User: The target is a DsrE family protein from Archaea.
Target sequence: MAEDVLIVLNDAPYGTEKSYNGLRLAITLQARSNSVKVFLMADSVSCGLPKQETPPGYYNIGEMLERVLAKGGRVAACGSCMKARGLTVEGLVKGIEQGSMALLSEWTEKCGKIHSF
Starting antibody Fv, heavy chain and light chain, each numbered sequentially: VH: DVQLQESGPSLVKPSQTLSLTCSVTGDGIRFFELSWIRKFPGNRLEYMGFVYHDGDTYYNPSLKSRISITRDTSKNQYYLDLNSVTTEDTATYYCANKDLKYWGQGTLVTVSA VL: DIVLTQSPATLSVTPGNSVSLSCRASQSIGKALHWYQQKSHESPRLLIKYADRSMSGIPSRFSGSGSGTDFTLSINSVETEDFGMYFCQQDWDNNPTFGGGTKLEIK

Co-folded model of the target and the binder:
């Protein structure tokens, strides 16, 4: 059955594999016809930066986020977390929404399953 | 950059197993994930399956009973086995990364008696 | 399986003119549609990902558009090196599929 799934990311890209694994789950859930929401908190807001380039045999967090968006998922980045790091939502991959604790609360209430990475 | 190269026999008899190797070289291949694709005469492309960097596989349902994709991470080699081939398996076989961005040159395999 | 129908099957064009190639999906696939070029005796070359994102190193005369079920690859001012086969490919689900291709040939 299709589900509305919330995935919260906390870690910076490429420092650990946590953001990669969270996005891999998001993508796999979409392939199984689930609706996915990804919320970027803390250091993970930098996952949304454009023009990320990794070696060809290595994963690319920015591209994985683009894939989530391309398949109808929603991605939001915590506004205060971005501000603390000198980032704006306009500086992120197109389609990423500015998020807030209010939005995260709404998604938490409405999504049937929640995973945090 | 990454280079992929297919190798194996160009002729296989019906009912035998088609076995191909893809050798992967280049930078940053720790998380490399490999796909196999084939192109039939008449320009029809078919995705066959892939292997995740952790070893899990996915196979096209039409091939699931006959296909096996394996790997040897110490050699950076990936293997395709397709059992019980018929003349309808004649195709050019490609390996590629999971995103289908980096492709090998392709190898023609003919299945005939 | 998600079926991708490409039209036309063959498109004859004089270099310098512009063309559009069509790909239609049997169900909505969002923007999970990608375009490839394959010239004779070469491997497929990824041109466009996610309907409209051009890959690095692809000439600006190539562009993509569409979402849902209808997608277009546009080539402005076709050059002689552009002749060959063009395929669309979807990866909306775990079973990626390709369209039947459009052959772009010199008129």
């Amino acid at each position: 059955m299709a589900e509305d799934v919330l995935i919260v990311l906390n870690d910076a890209p490429y420092g650990t594999e946590k953001s990669y694994n969270g996005l891999r789950l998001a993508i796999t859930l979409q392939a199984r016809s689930n609706s996915v929401k990804v919320f970027l908190m803390a250091d993970s807001v930098s996952c949304g930066l454009p023009k990320q380039e990794t070696p060809p045999g290595y994963y690319n967090i920015g591209e994985m986020l683009e894939r989530v968006l391309a398949k109808g998922g929603r991605v939001a980045a915590c506004g205060s977390c971005m501000k603390a790091r000198g980032l704006t939502v306009e500086g992120l991959v197109k389609g990423i929404e500015q998020g807030s604790m209010a939005l995260l609360s709404e998604w938490t209430e409405k999504c049937g399953k929640i995973h945090s990475f | 950059d990454v280079q992929l190269q297919e190798s194996g026999p160009s002729l296989v008899k019906p009912s035998q197993t088609l076995s191909l190797t893809c050798s992967v070289t280049g930078d940053g291949i720790r998380f490399f994930e490999l796909s196999w694709i084939r192109k039939f005469p008449g320009n029809r492309l078919e995705y066959m399956g892939f292997v995740y960097h952790d070893g899990d596989t996915y196979y096209n349902p039409s091939l699931k009973s006959r296909i096996s994709i394996t790997r040897d991470t110490s050699k950076n080699q990936y293997y395709l086995d397709l059992n019980s081939v018929t003349t309808e398996d004649t195709a050019t076989y490609y390996c590629a990364n999971k995103d289908l961005k980096y492709w090998g040159q392709g190898t023609l395999v003919t299945v005939s008696a | 399986d998600i079926v991708l129908t490409q039209s036309p099957a063959t498109l004859s064009v004089t270099p310098g003119n512009s063309v559009s190639l069509s790909c239609r999906a049997s169900q909505s696939i969002g923007k999970a549609l990608h375009w490839y070029q394959q010239k004779s005796h070469e491997s497929p070359r990824l041109l466009i990902k996610y309907a409209d994102r051009s890959m690095s190193g692809i000439p600006s005369r190539f562009s993509g558009s569409g979402s849902g079920t209808d997608f277009t690859l546009s080539i402005n001012s076709v050059e002689t090196e552009d002749f060959g086969m063009y395929f669309c490919q979807q990866d909306w689900d775990n079973n990626p599929t390709f369209g039947g291709g459009t052959k772009l040939e010199i008129k």
Every structure and binding effect discussed here is a model's prediction, not an experimental finding. Taking the starting design as the reference, what does heavy-chain D99N do?

Expert: D99 sits in CDR-H3, where its negative charge lies close to the target's E63, another acid. The predicted effect on binding is essentially nil, so the reference stays as it is. N99 makes only slight contact with E63, while light-chain K49 gains a salt bridge with the target's E66. Removing a like charge might be expected to help, but any relief seems too small to register.

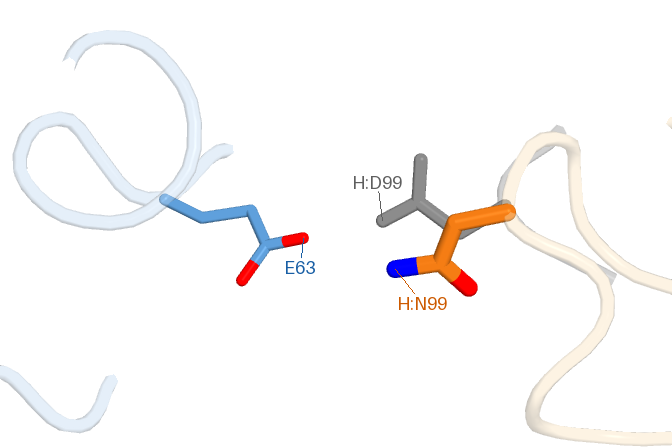
Close-up of heavy-chain D99N beside the target's E63, with the old side chain in gray, the new one in orange and the target in blue. Here and below, any dashes link polar atoms that lie close in one sampled model; a bond that most other predictions lack is treated as absent in the text.

User: Next, a triple variant: heavy-chain G28A with light-chain Y50I/D91N. What do those residues touch beforehand?

Expert: G28, in CDR-H1, shares a backbone-to-backbone hydrogen bond with the target's Y58. Y50, in CDR-L2, lies against E66, R67 and A70. D91, in CDR-L3, forms a salt bridge with R67, and its backbone hydrogen-bonds to R67 and K71. Together the substitutions are predicted to impair binding, and the reference is kept. A28 retains its hydrogen bond and adds contact with P55, but I50 no longer reaches R67, and N91 keeps only the bond to K71. Weaker engagement of R67 may be the cause, though the trio can't show which substitution matters.

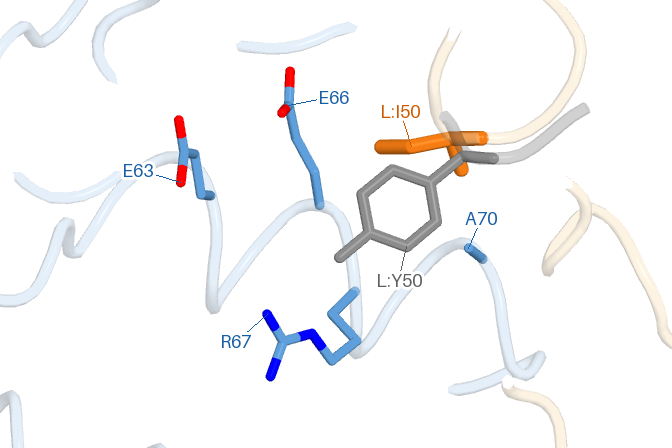
Close-up of light-chain Y50I, with the target's E63, E66, R67 and A70.

User: And heavy-chain R30N/E33L/D99H?

Expert: In the reference, R30 of CDR-H1 forms a salt bridge with the target's E17. E33, in the same loop, has only marginal contact with Y20, and D99 again sits near E63. The combination is predicted to be severely damaging, so it is not carried forward. The model no longer places the antibody reliably, which leaves no new contacts to interpret. Losing the positive charge opposite E17 is a plausible contributor, but three changes arrived at once and none can be singled out.

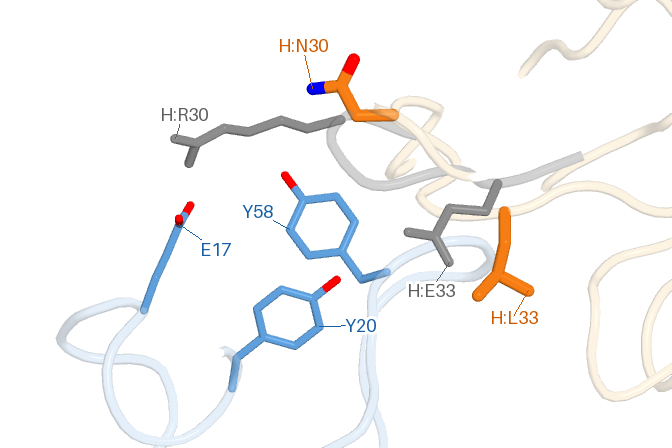
Close-up of heavy-chain R30N/E33L, with the target's E17, Y20 and Y58.

User: Now a single substitution in CDR-L3, light-chain W92D. What is W92 doing?

Expert: Its large side chain rests against the target's K71, and its backbone hydrogen-bonds to the same residue. With D92, the modelled interface deteriorates drastically, and the reference is unchanged. No dependable placement emerges, so the new contacts are unknown. An acid might seem suited to a lysine, but aspartate is short and polar, and probably can't replace the broad nonpolar surface of tryptophan.

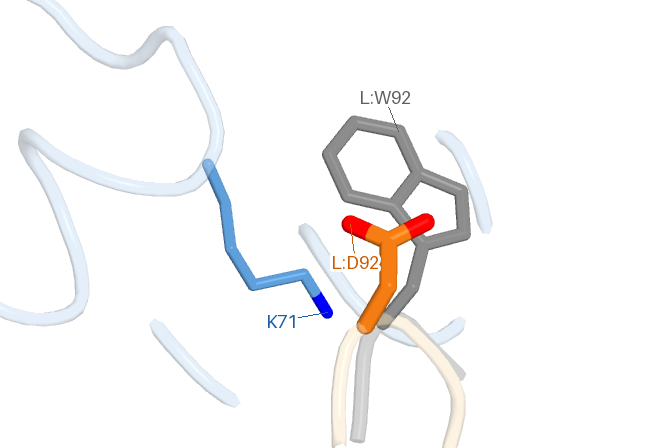
Close-up of light-chain W92D beside the target's K71.

User: What about light-chain W92M at that same position?

Expert: The starting contacts are the same: side-chain packing and a backbone hydrogen bond, both to K71. This variant is a better predicted binder, by a clear margin, and becomes the new reference. M92 keeps both contacts. Methionine is still long and nonpolar, so it can lie along the lysine's hydrocarbon chain; its smaller, more flexible side chain may fit there more easily than tryptophan.

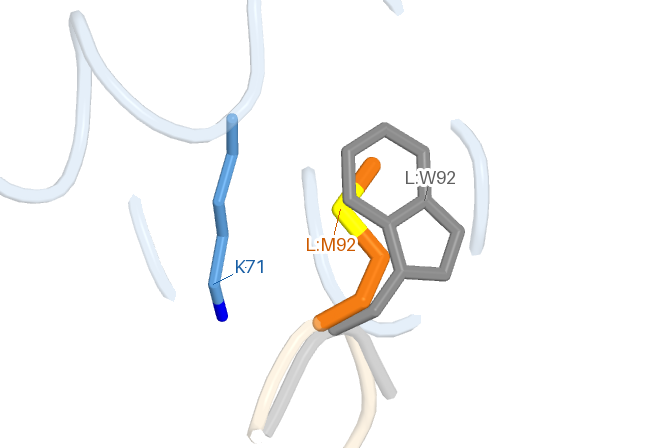
Close-up of light-chain W92M beside the target's K71.

User: With M92 in the reference, consider heavy-chain Y102N.

Expert: Y102, in CDR-H3, packs its aromatic ring on the target's P56. Its replacement is predicted to be harmless, with binding about level, and the reference stays put. N102 has little contact with P56. The smaller, polar side chain gives up that packing at no visible cost, which suggests that this contact contributes little in the model.

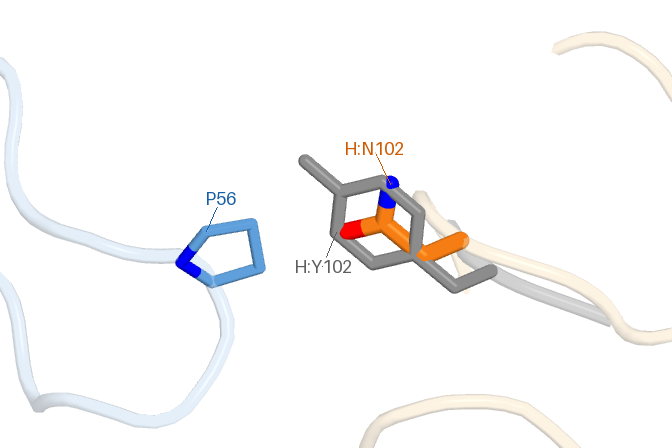
Close-up of heavy-chain Y102N beside the target's P56.

User: And light-chain D91Y?

Expert: D91 currently pairs its negative charge with the target's R67, while its backbone hydrogen-bonds to K71. The substitution is predicted to be harmful, so D91 remains. Y91 packs on R67 and keeps the backbone bond to K71, but the salt bridge is gone. Heavy-chain F31 also loses a backbone-to-backbone hydrogen bond with G57. Ring packing apparently doesn't make up for the lost opposite charge.

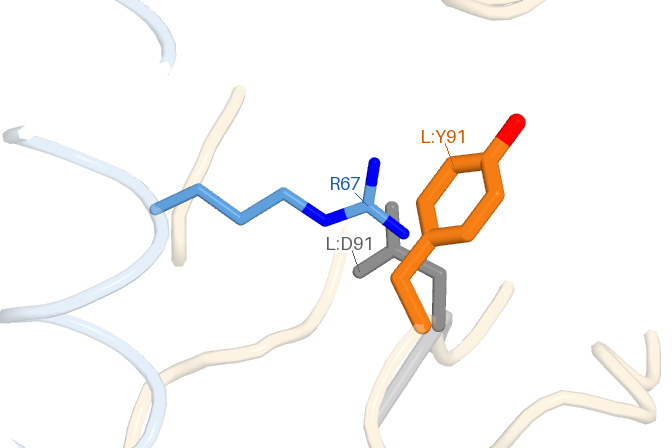
Close-up of light-chain D91Y beside the target's R67.

User: Take light-chain G30Y, in CDR-L1.

Expert: G30 has no side chain to offer and only grazes the target's A70. Tyrosine here is predicted to improve binding clearly, and this variant becomes the reference. Y30 packs on K71 and G72, probably covering surface that glycine left open. The D91 salt bridge with R67 disappears from the model at the same time, so the added contact seems to outweigh that loss.

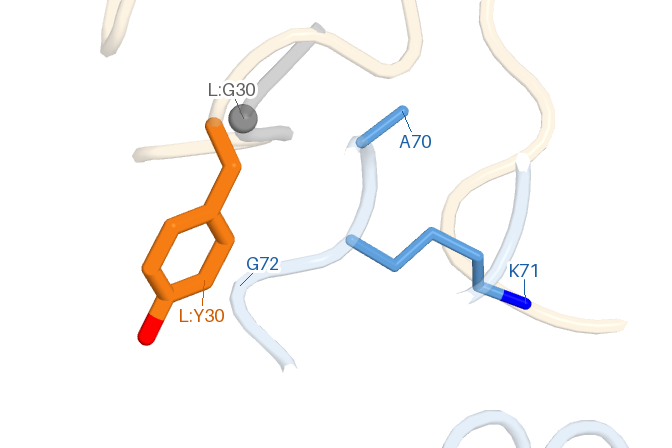
Close-up of light-chain G30Y, with the target's A70, K71 and G72.

User: Building on Y30, what about heavy-chain I29L?

Expert: I29 belongs to CDR-H1 and makes only faint contact with the target's G57. The modelled interface improves plainly, and L29 is carried forward in the new reference. Yet L29 touches G57 just as faintly, and neighboring G28 loses a backbone-to-backbone hydrogen bond with G57. The listed contacts don't explain the gain.

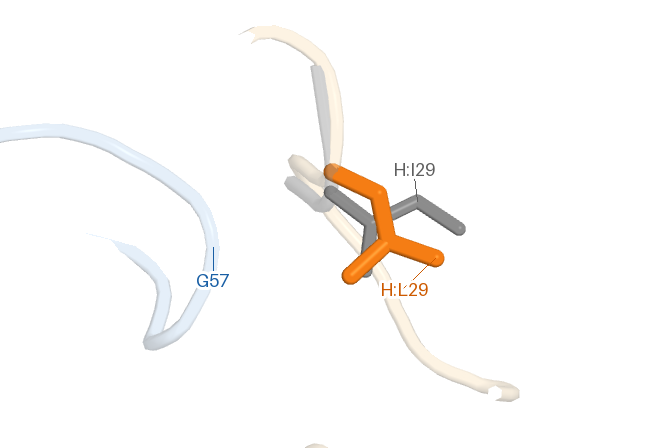
Close-up of heavy-chain I29L beside the target's G57.

User: Does heavy-chain D99N behave differently in this updated reference?

Expert: The setting has changed: D99 still lies near the target's E63, but now also forms a salt bridge with R67. Even so, the substitution is predicted to be tolerated, with no real change, and the reference keeps D99. N99 only brushes R67, and light-chain K49 loses its salt bridge with E63. Asparagine removes both an attraction to R67 and a repulsion from E63, so the two effects may roughly cancel.

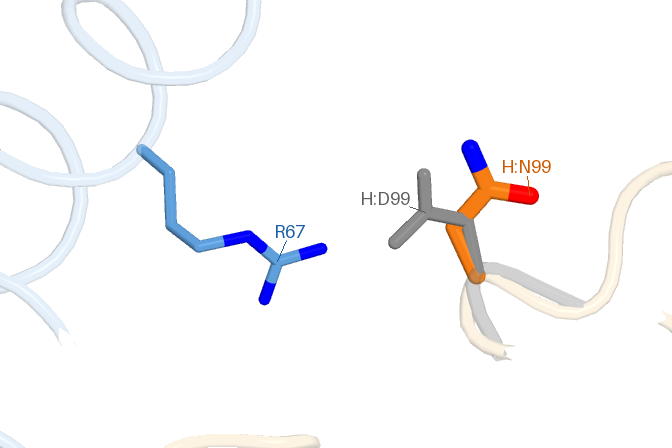
Close-up of heavy-chain D99N beside the target's R67.

User: Next is heavy-chain G28S.

Expert: G28 contributes a backbone-to-backbone hydrogen bond with the target's Y58. The predicted outcome is neutral, and G28 stays in the reference. S28 packs on P55 instead, and the bond to Y58 is no longer seen. The small side chain's new contact may offset the lost bond.

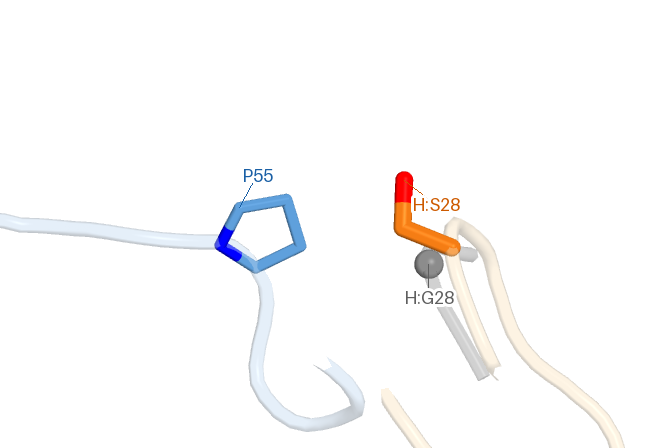
Close-up of heavy-chain G28S beside the target's P55.

User: And light-chain Y50R?

Expert: In this reference, Y50 hydrogen-bonds to the target's E63 and packs against E63, E66, R67 and A70. Arginine leaves predicted binding much as it was, so Y50 is retained. R50 forms salt bridges with E63 and E66 and still packs on E66 and A70, but contact with R67 is lost. Heavy-chain D99 is also no longer close to E63. New charge pairing with the two acids probably compensates for the lost aromatic packing.

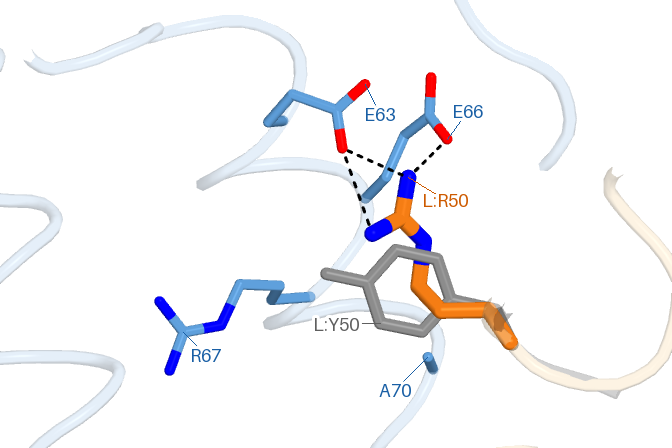
Close-up of light-chain Y50R, with the target's E63, E66, R67 and A70.

User: Elsewhere in CDR-L2, how does light-chain R53K fare?

Expert: R53 forms a salt bridge with the target's E66. Swapping it for lysine is predicted to make no meaningful difference, and the reference does not change. K53 packs on E66, though the salt bridge isn't seen. Lysine keeps the positive charge, which may be why so little shifts.

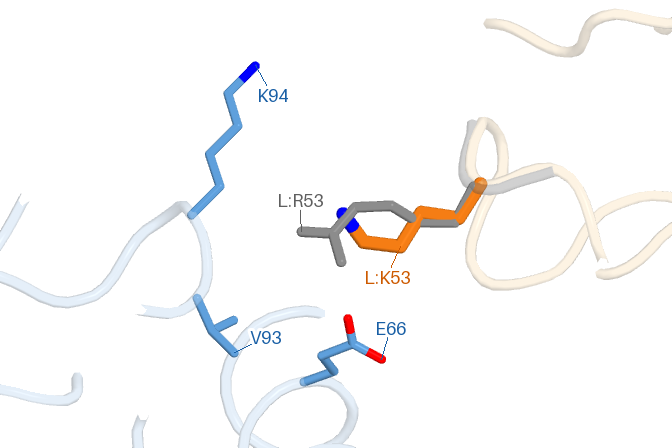
Close-up of light-chain R53K, with the target's E66, V93 and K94.

User: Then light-chain A32M, in CDR-L1.

Expert: A32 is small and makes only light contact with the target's A70 and K71. Methionine makes this a poorer predicted binder, and A32 stays. M32 packs on R67, A70 and K71, and the D91 backbone gains a hydrogen bond to R67. However, two salt bridges vanish: heavy-chain D99 with R67 and light-chain K49 with E63. The bulkier side chain may gain its own contacts by disturbing its neighbors.

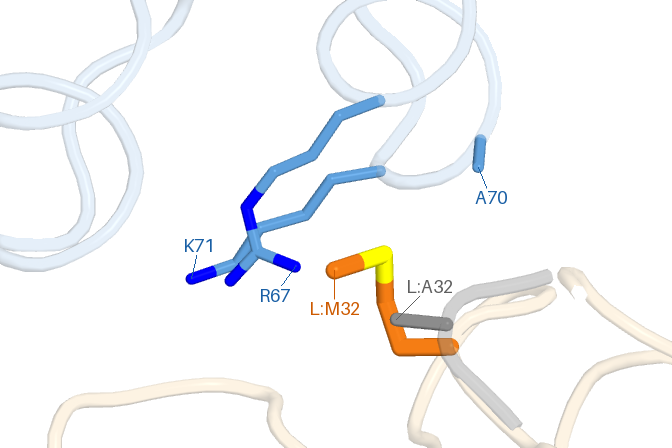
Close-up of light-chain A32M, with the target's R67, A70 and K71.

User: Back in CDR-H1, what does heavy-chain F31I do?

Expert: F31 packs on the target's E17, Y20, Y58 and Y59, and shares a backbone-to-backbone hydrogen bond with G57. Its replacement is predicted to be damaging, and the reference keeps F31. I31 barely meets G57. Heavy-chain Y52 gains packing on R24, but G28 loses its bond with Y58 and D99 its salt bridge with R67. Isoleucine is smaller and not aromatic, so it probably can't fill the same space among the tyrosines.

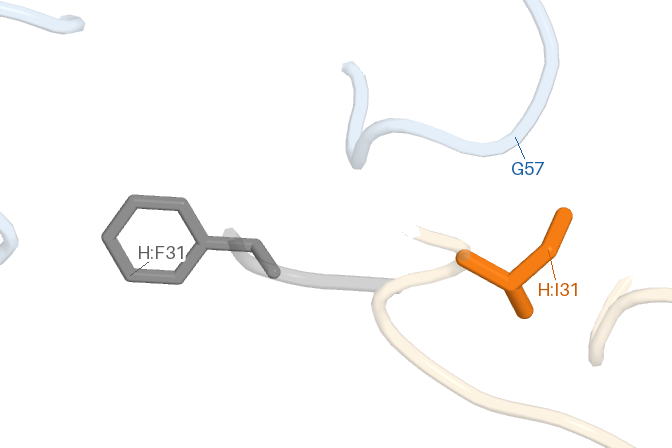
Close-up of heavy-chain F31I near the target's G57, with the old binder laid onto the new pose.

User: What about reversing the charge with light-chain R53E?

Expert: The starting contact is again R53's salt bridge with the target's E66. Despite the reversal, the effect is predicted to be negligible, and R53 remains in the reference. E53 now sits near E66 with the same charge. That should be unfavorable, and the contacts don't show what offsets it; perhaps this edge position simply carries little weight.

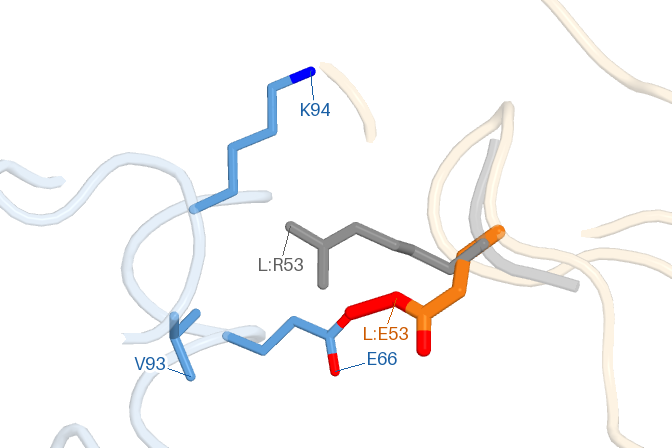
Close-up of light-chain R53E, with the target's E66, V93 and K94.

User: Now a combined variant: heavy-chain Y52T/D99N with light-chain Y50L.

Expert: Y52, in CDR-H2, has no steady target contact in this reference. D99 forms a salt bridge with the target's R67 and lies near E63, while Y50 hydrogen-bonds to E63 and packs on E63, E66, R67 and A70. The trio is predicted to be clearly advantageous and becomes the reference. T52 still has no steady contact, N99 packs on R67, and L50 packs on E66, R67 and A70. Light-chain A32 also gains packing on K71. D99N alone was neutral in this same background, so the gain must involve the other substitutions or the combination. Nonpolar L50 may suit this surface, but that isn't isolated.

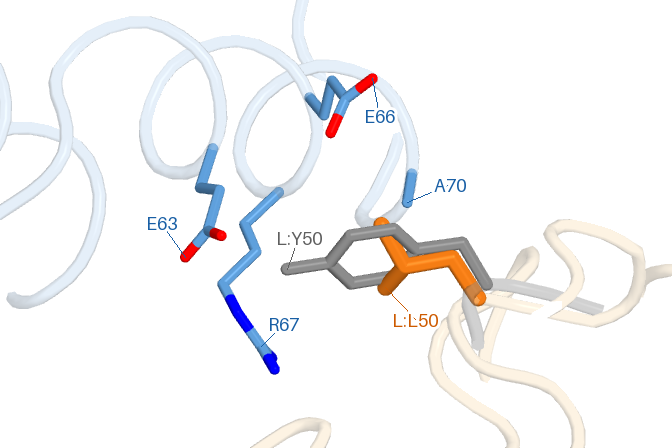
Close-up of light-chain Y50L, with the target's E63, E66, R67 and A70.

User: On top of that, heavy-chain F31L?

Expert: F31 is packing on the target's E17, Y20, Y58 and Y59. Leucine is predicted to impair binding, so F31 is kept. L31 still packs on Y20 and Y59 but loses E17 and Y58, and neighboring F32 loses its backbone-to-backbone hydrogen bond with G57. As with isoleucine, a smaller side chain without a ring probably covers less of this surface.

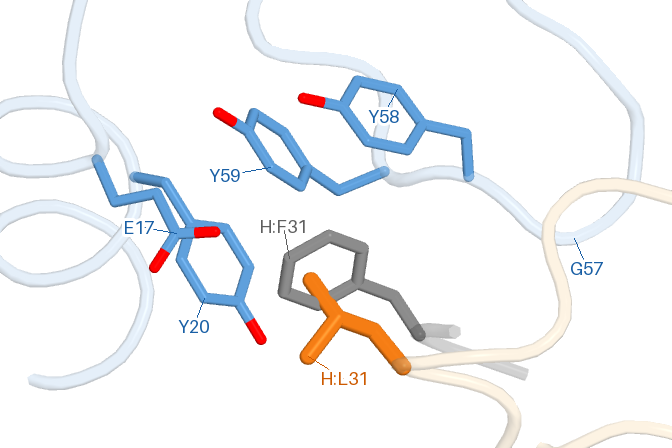
Close-up of heavy-chain F31L, with the target's E17, Y20, G57, Y58 and Y59.

User: Which variant is the overall best, and what does this target want from a binder?

Expert: The best is the reference that F31L failed to displace, carrying heavy-chain I29L/Y52T/D99N and light-chain G30Y/Y50L/W92M. It is predicted to bind far better than the starting design.
Final design, heavy chain and light chain: VH: DVQLQESGPSLVKPSQTLSLTCSVTGDGLRFFELSWIRKFPGNRLEYMGFVTHDGDTYYNPSLKSRISITRDTSKNQYYLDLNSVTTEDTATYYCANKNLKYWGQGTLVTVSA VL: DIVLTQSPATLSVTPGNSVSLSCRASQSIYKALHWYQQKSHESPRLLIKLADRSMSGIPSRFSGSGSGTDFTLSINSVETEDFGMYFCQQDMDNNPTFGGGTKLEIK

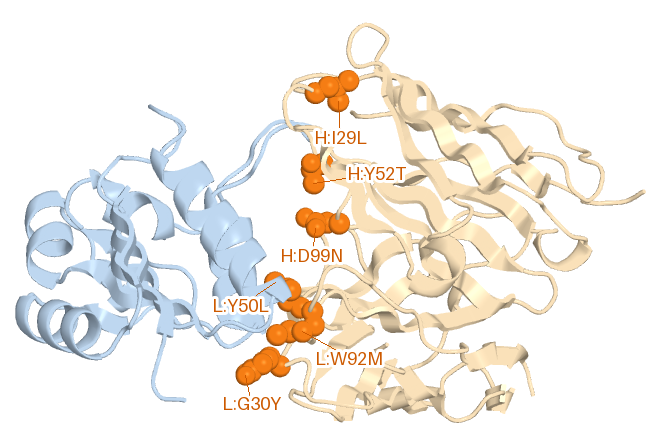
The whole final complex, with the target in pale blue, the binder in pale orange and the side chains that differ from the start as orange spheres.

The predictions favor an aromatic anchor at heavy-chain 31, where phenylalanine sits among E17, Y20, Y58 and Y59; both smaller aliphatic replacements are harmful. Around K71, they favor a long, nonpolar side chain at light-chain 92, with methionine ahead of tryptophan and aspartate strongly disfavored, and tyrosine rather than glycine at light-chain 30. Light-chain 32 is better small.

Near R67, an acid at light-chain 91 looks preferable: tyrosine is harmful, and asparagine appears in a harmful trio. Its salt bridge isn't indispensable, though, since G30Y helps even as that contact disappears. Light-chain 50 is more permissive: arginine is harmless, leucine belongs to a helpful trio and isoleucine to a harmful one.

Charge pairing is also visible between heavy-chain R30 and E17, heavy-chain D54 and R24, and light-chain K49 and E63. Keeping these is sensible, but R30 was changed only within a damaging trio, and the other two were never changed. Leucine at heavy-chain 29 is favored without a clear contact-based reason.

The tested single changes at heavy-chain 28, 99 and 102 and light-chain 53 are neutral, so those positions offer some freedom. The main things to avoid are shrinking the heavy-chain 31 anchor, putting a short acid at light-chain 92 and crowding light-chain 32.